Q: The target is a RimJ/RimL family N-acetyltransferase from Actinomycetes: MTADDDGRERDLTSPPGSAAVRLVPLPPAALTALLSGDMAQADAIAGVALPGYFLDSTLRRVWRLHRDRLVVMPDSAPWSVHVAVVECEDIAVGHGGFHGPPDEDGRVEVGYSVAPTHRRRGYAKAIMAELMRRAAEHHAVRLVRATIAPDNAASLRTIAGYGFSRVATHVNAQGRPECIFEAPALAR

The starting design is an 85-residue minibinder: MLRLEDDDVRITATRDGSTVHVEIYDKRSGRTYYIVLENLNKNRIKLVFRLADGSEVEVRASNGELRIAVRMPGQPPRLQGRLRS

Structure prediction before any mutation:
């Protein structure tokens, strides 16, 4: 699941711009610390206090996939997982990034989530805005993919306005349906 | 209809208008992947599925044509086929 903000209700009380986030890369050593359950070491390497949910079992596959890719292909770091930090408050609220570098068609896949304690405050939208900006700025990127469960209304709202359209549906490894959305990586 | 099969995998693809239904059966694991591709005339699609033997099934669609290839990473395809709109 590349977009797993609970998302039943978008937080509309945050002013535009005040929800801006910066994306701080998680290097392999931080991902290893997370996989080992060593939060103190993960925080130290990341340079920011990470949300406790980063130790959730549902995120272990995410950390492992990105760590393994970074070990084999360190140059893929811009296309890996990042911690999302609120610009004005220096608070880590979630993660976001790409599931690898652009493929031969210039396609990247985005993934993100917001910590349960920080949801409904516009952070998913802020993370998505930063990911789309980075995709649009990079010369090798032509398409952005987002894979979203059909019942994930918040993630569907988060991708609205970027020109995403559904291109495929499939059933994932856990037997759950997923919709594949793609949008051009165009500067606005 | 497209059919591809060897000792390790069975793949069928059937067209229903602008939509294509693909079934990939991994004989080693007993696992089936079901995919619906939308609007093949408009969409450029690439999906990759890893089989239990380590090979990959690449499902591509562009310009109303579906292409499927099965290969070990880094090797030429051992199975491939096309289905047109």
């Amino acid at each position: 699941m590349t977009a797993d903000d609970d998302g039943r209700e978008r937080d509309l009380t945050s002013p535009p711009g005040s929800a801006a986030v910066r994306l701080v890369p998680l290097p392999p050593a931080a991902l290893t610390a997370l996989l080992s359950g060593d939060m103190a070491q993960a925080d130290a390497i990341a340079g920011v206090a990470l949300p406790g949910y980063f130790l959730d079992s549902t995120l272990r596959r995410v950390w492992r996939l990105h760590r393994d890719r970074l070990v084999v292909m360190p140059d893929s770091a811009p296309w890996s997982v990042h911690v999302a930090v609120v610009e004005c408050e220096d608070i880590a609220v979630g993660h976001g990034g790409f599931h690898g570098p652009p493929d031969e068609d210039g396609r990247v896949e985005v993934g993100y989530s917001v910590a349960p304690t920080h949801r409904r405050r516009g952070y998913a939208k802020a993370i998505m805005a930063e990911l789309m900006r980075r995709a649009a700025e990079h010369h090798a990127v032509r398409l952005v993919r987002a894979t979203i469960a059909p019942d994930n209304a918040a993630s569907l709202r988060t991708i609205a306005g970027y020109g995403f359209s559904r291109v495929a549906t499939h059933v994932n490894a856990q037997g759950r349906p997923e919709c594949i959305f793609e949008a051009p990586a165009l500067a606005r | 209809m497209l059919r591809l099969e060897d000792d390790d995998v069975r793949i069928t693809a059937t067209r229903d208008g602008s939509t294509v239904h693909v079934e990939i059966y991994d004989k080693r694991s007993g696992r089936t992947y079901y995919i619906v591709l939308e609007n093949l005339n408009k969409n450029r699609i690439k999906l990759v599925f890893r089989l239990a033997d380590g090979s990959e099934v690449e499902v591509r669609a562009s310009n109303g044509e579906l292409r499927i290839a099965v290969r070990m990473p880094g090797q030429p395809p051992r199975l491939q086929g096309r289905l047109r709109s």

Where do they meet?

A: Binder strand 4 pairs with the target strand around V167 and T169, while neighboring segments reach the target's I180, R145 and acidic loop residues E104 and D105. All structures and binding outcomes here are computed, not measured.

Q: Each candidate is compared with its parent sequence, the best design so far. The first has V36M and I45Y. Binder V36 pairs backbones with target T169, and I45 rests against target V167. Does predicted binding improve?

A: No, it declines sharply, and no reliable bound arrangement emerges. The larger side chains may crowd the pairing, though either mutation could be responsible.

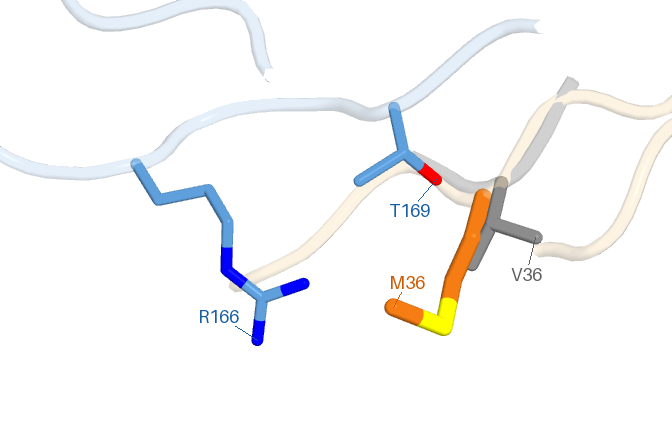
V36M near target R166 and T169, with the old side chain gray, the new one orange and target residues blue. Here and below, any dashes link polar atoms that lie close in one sampled model; a bond that most other predictions lack is treated as absent in the text.

Q: Binder Y34 grazes target residues 169 to 171, and R44 forms a salt bridge with target D105. What is the expected effect of Y34M with R44H?

A: Essentially no change in binding is expected. M34 stays peripheral, and H44 loses the bridge but keeps a backbone hydrogen bond to target R107, suggesting that this charge is dispensable.

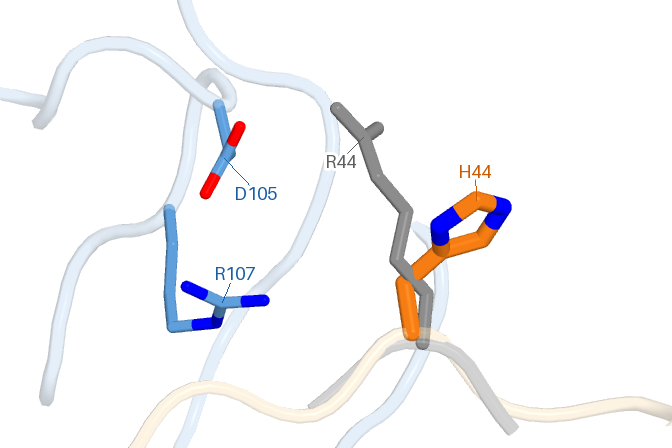
R44H beside target D105 and R107.

Q: Binder F49, like Y34, only brushes target H170. Is Y34L with F49Y likely to hurt?

A: No, it should help greatly, and this becomes the parent sequence. L34 pairs backbones with target V171, while Y49 lies against H170 and hydrogen-bonds to it. The added hydroxyl and longer strand pairing plausibly secure this end of the interface.

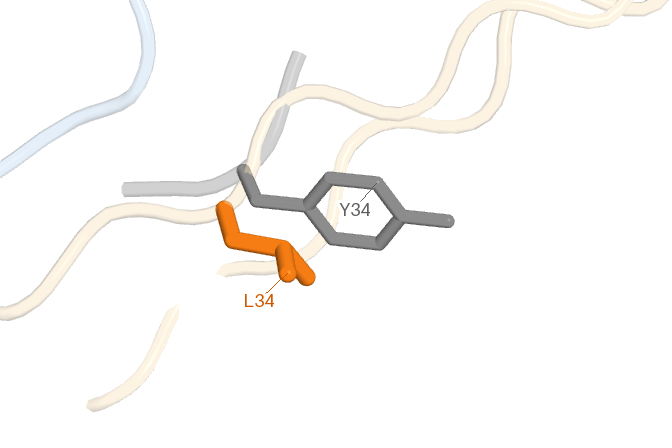
The binder's Y34L mutation.

Q: Binder I35 leans on target H170, and L37 skims target V167 and A168. Do I35R and L37F improve predicted binding?

A: No, it falls steeply, with no dependable docking. Arginine may suit the packing against H170 poorly, or phenylalanine may be too bulky.

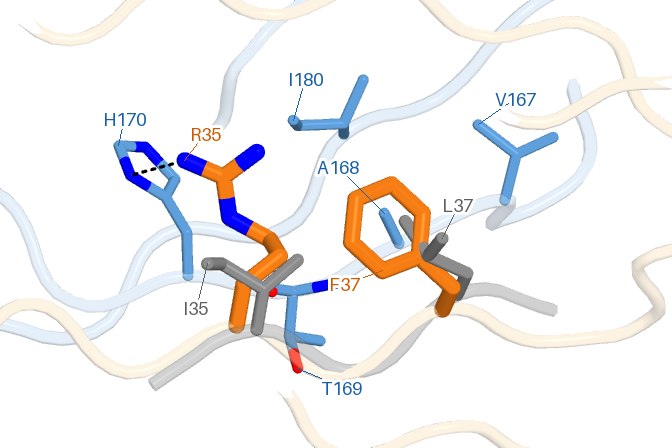
I35R and L37F with target V167 through H170 and I180.

Q: Binder R44 and K46 form salt bridges with target D105 and E104, respectively. What should R44N with K46H do?

A: Binding is expected to stay about level. Both bridges go, but backbone hydrogen bonds to target R107 and R145 remain, so the backbone may matter more than charge here. Neither mutation is kept.

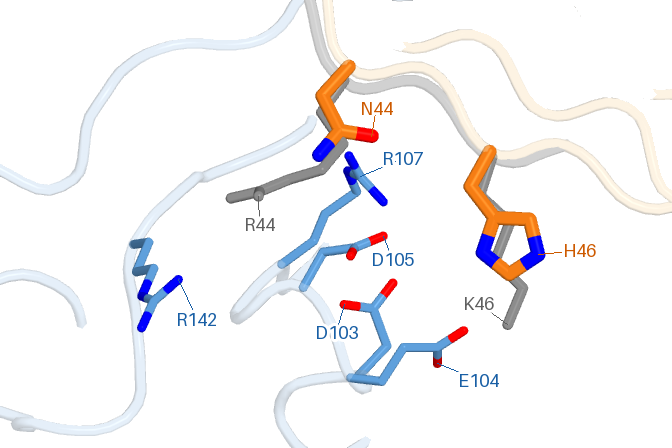
R44N and K46H near target E104, D105 and R107.

Q: Binder L37 makes little contact, E38 pairs with target V167 and bridges to R166, and binder R60 bridges to the acidic loop. Are L37A, E38R and R60I likely to hurt?

A: Yes, predicted binding suffers badly, and the binder's placement becomes uncertain. R38 might repel target R166, although the other mutations may contribute.

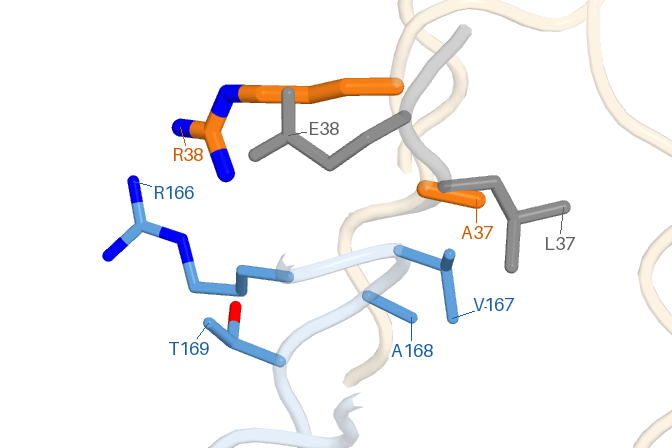
E38R and L37A alongside target R166 through T169.

Q: Binder I35, N43 and R44 touch target H170, V167 and D105, respectively. Does a candidate with I35L, N43L and R44Y bind better?

A: No, it is predicted to be far worse, without a trustworthy complex. Since position 44 tolerates other replacements, altered shape at 35 or 43 is a reasonable suspect, but tyrosine's bulk could also matter.

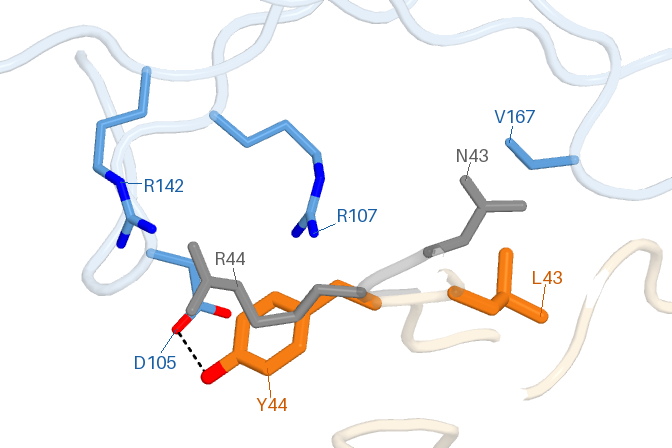
R44Y and N43L near target D105, R107 and V167.

Q: What is expected from I35N and E38I, which replace the binder's partners for target H170 and R166?

A: Binding is expected to diminish greatly, and no clear binding mode appears. Losing nonpolar packing and a salt bridge together may undermine the paired strand.

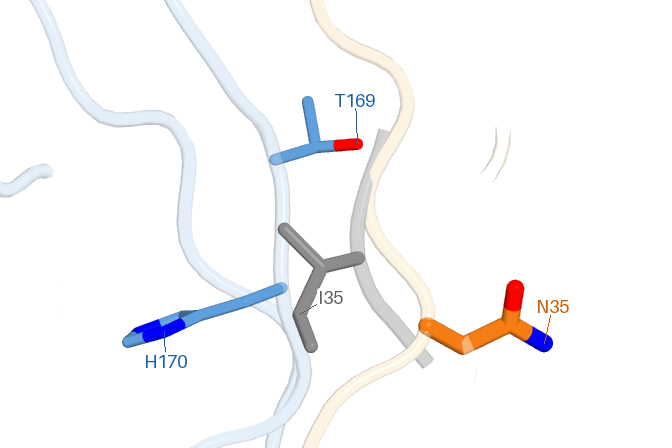
I35N overlaid on the parent sequence's pose, with target T169 and H170.

Q: Is L37I with E38P likely to hurt, given L37's light contact and E38's backbone pairing with target V167?

A: Yes, it likely weakens binding. I37 remains marginal. P38 still touches V167, but proline has neither an amide hydrogen nor a charge, which fits the loss of the pairing and the R166 bridge. Binder I35 and R44 also lose their contacts with target H170 and D105.

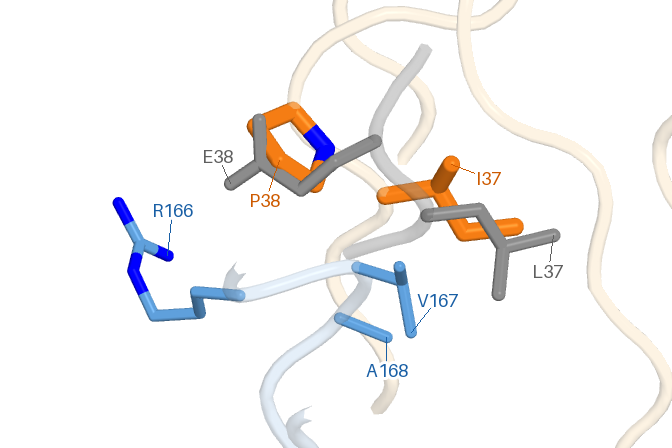
E38P and L37I beside target R166, V167 and A168.

Q: Binder E38 and K46 bridge to target R166 and E104, and N43 sits against target V167. Do E38K, N43T and K46V improve modelled binding?

A: No, it drops heavily, leaving no credible placement. Charge reversal beside R166 is a plausible cause, though it is not isolated.

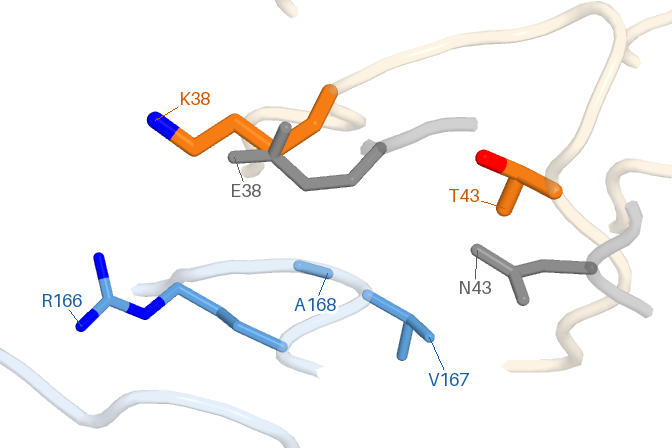
E38K and N43T with target R166, V167 and A168.

Q: Binder L34 and Y49 hydrogen-bond to target V171 and H170. What is the expected effect of L34A with Y49F?

A: Binding is expected to diminish. Both residues now make only glancing contact, and binder E38 packs less against target R166. This supports a role for the lost hydrogen bonds without separating them.

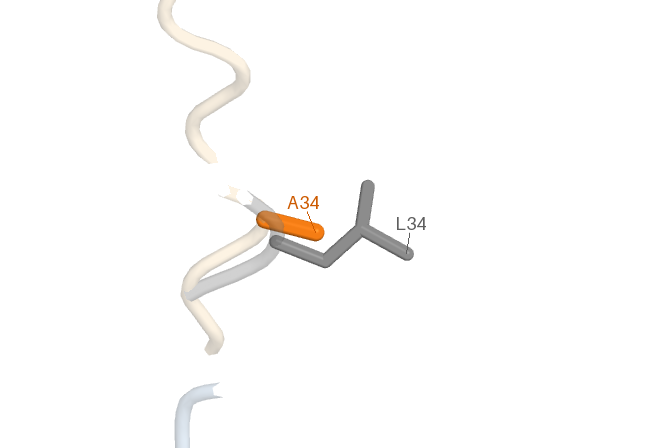
The binder's L34A mutation.

Q: Binder V36 pairs with target T169, and L47 nestles against target I180. Are V36G and L47S likely to hurt?

A: Yes, severely in the prediction, which gives no settled complex. Glycine may loosen the strand, and serine may be too short to cover I180.

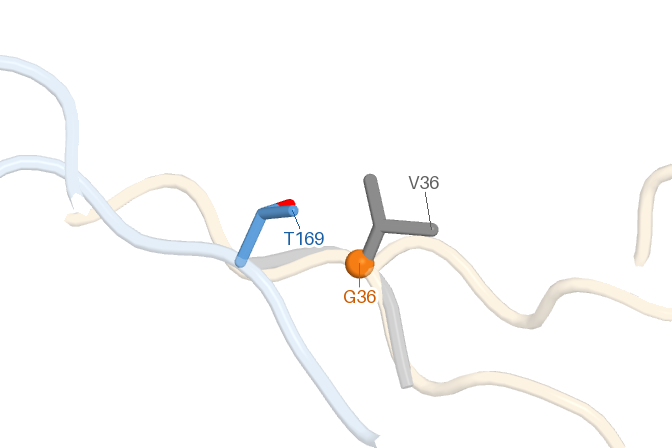
V36G opposite target T169.

Q: Binder R31 touches target A173, and L34 pairs with target V171. Do R31S and L34G improve predicted binding?

A: No, it is on a par, so the parent sequence stays. S31 has no lasting contact and E38 packs less against target R166, but G34 keeps the pairing. Leucine's side chain therefore seems unnecessary for that bond.

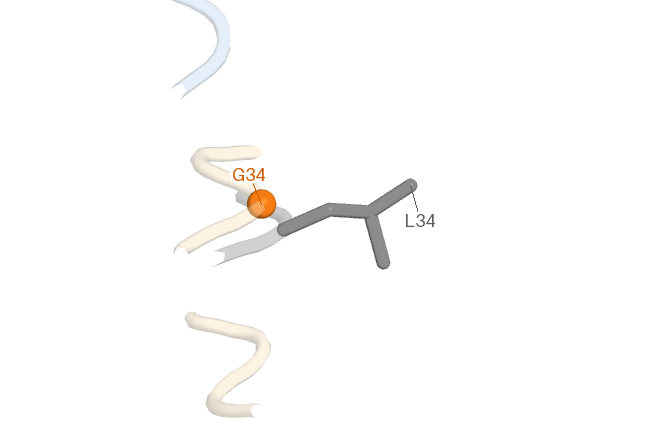
The binder's L34G mutation.

Q: Binder Y25, in strand 3, and L40, in a loop, have no consistent target contact. What should Y25F with L40I do?

A: They are expected to enhance binding, and both carry forward. Neither new residue steadily touches the target, so the contacts do not explain the gain.

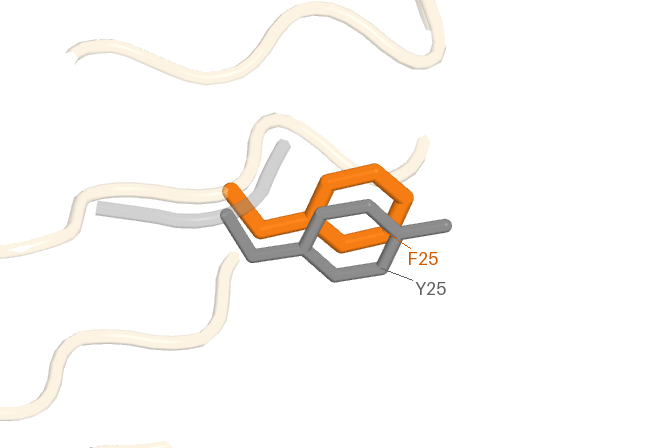
The binder's Y25F mutation.

Q: In this parent sequence, R31 hydrogen-bonds to the backbone of target A173, while V20 and R50, in strands 3 and 5, lack stable target contacts. Are V20A, R31V and R50P likely to hurt?

A: No, they should actually help, and all are kept. V31 rests against A173, and L34 gains packing against target V171, while A20 and P50 still make no regular contact. A snugger nonpolar fit may contribute, but no single mutation can be credited.

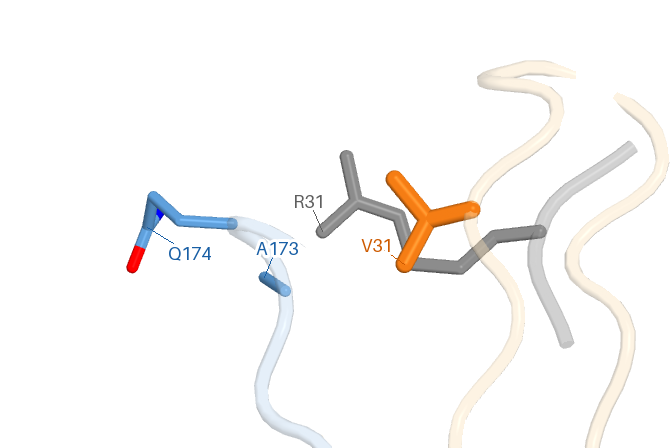
R31V near target A173 and Q174.

Q: Binder V36 still pairs with target T169, and L47 covers target I180. Do V36N and L47Q improve predicted binding?

A: No, it declines. Both contacts survive, and N36 and Q47 add hydrogen bonds to target T169 and R145, respectively. Those bonds may not repay the cost of stripping water from polar groups, and asparagine favors strands less than valine does.

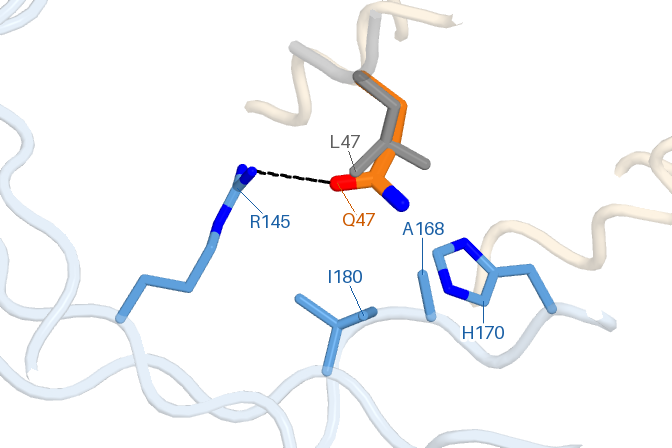
L47Q among target R145, A168, H170 and I180.

Q: Which design ranks best overall?

A: The one carrying V20A, Y25F, R31V, Y34L, L40I, F49Y and R50P. It has a confidently modelled interface and is predicted to bind far better than the start: MLRLEDDDVRITATRDGSTAHVEIFDKRSGVTYLIVLENINKNRIKLVYPLADGSEVEVRASNGELRIAVRMPGQPPRLQGRLRS

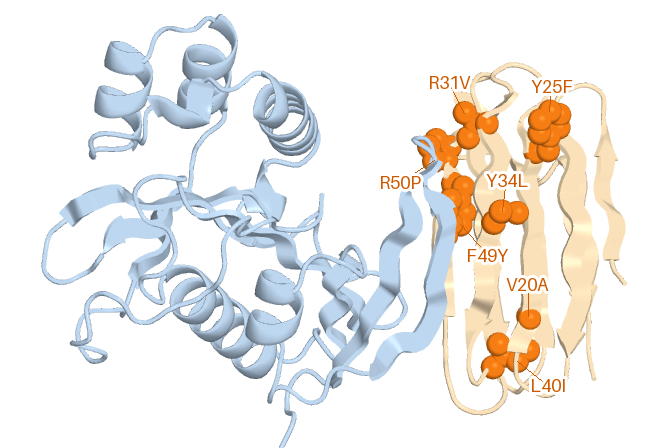
The final complex, with the target pale blue, the binder pale orange and side chains that differ from the start as orange spheres.

Q: What does this target want from a binder?

A: The predictions favor a strand whose positions 34, 36 and 38 pair with target V171, T169 and V167, with valine at 36 and glutamate at 38 facing target R166. Around it, they favor nonpolar binder residues V31, I35, I45 and L47 against target A173, H170, V167 and I180, plus a tyrosine at 49 that hydrogen-bonds to H170.

The side chain at binder position 34 and the charges at 44 and 46 appear more negotiable. Proline or positive charge at 38, polar replacements at 35 or 47, and extra bulk at 36 or 45 look best avoided, although each warning comes from candidates with several mutations.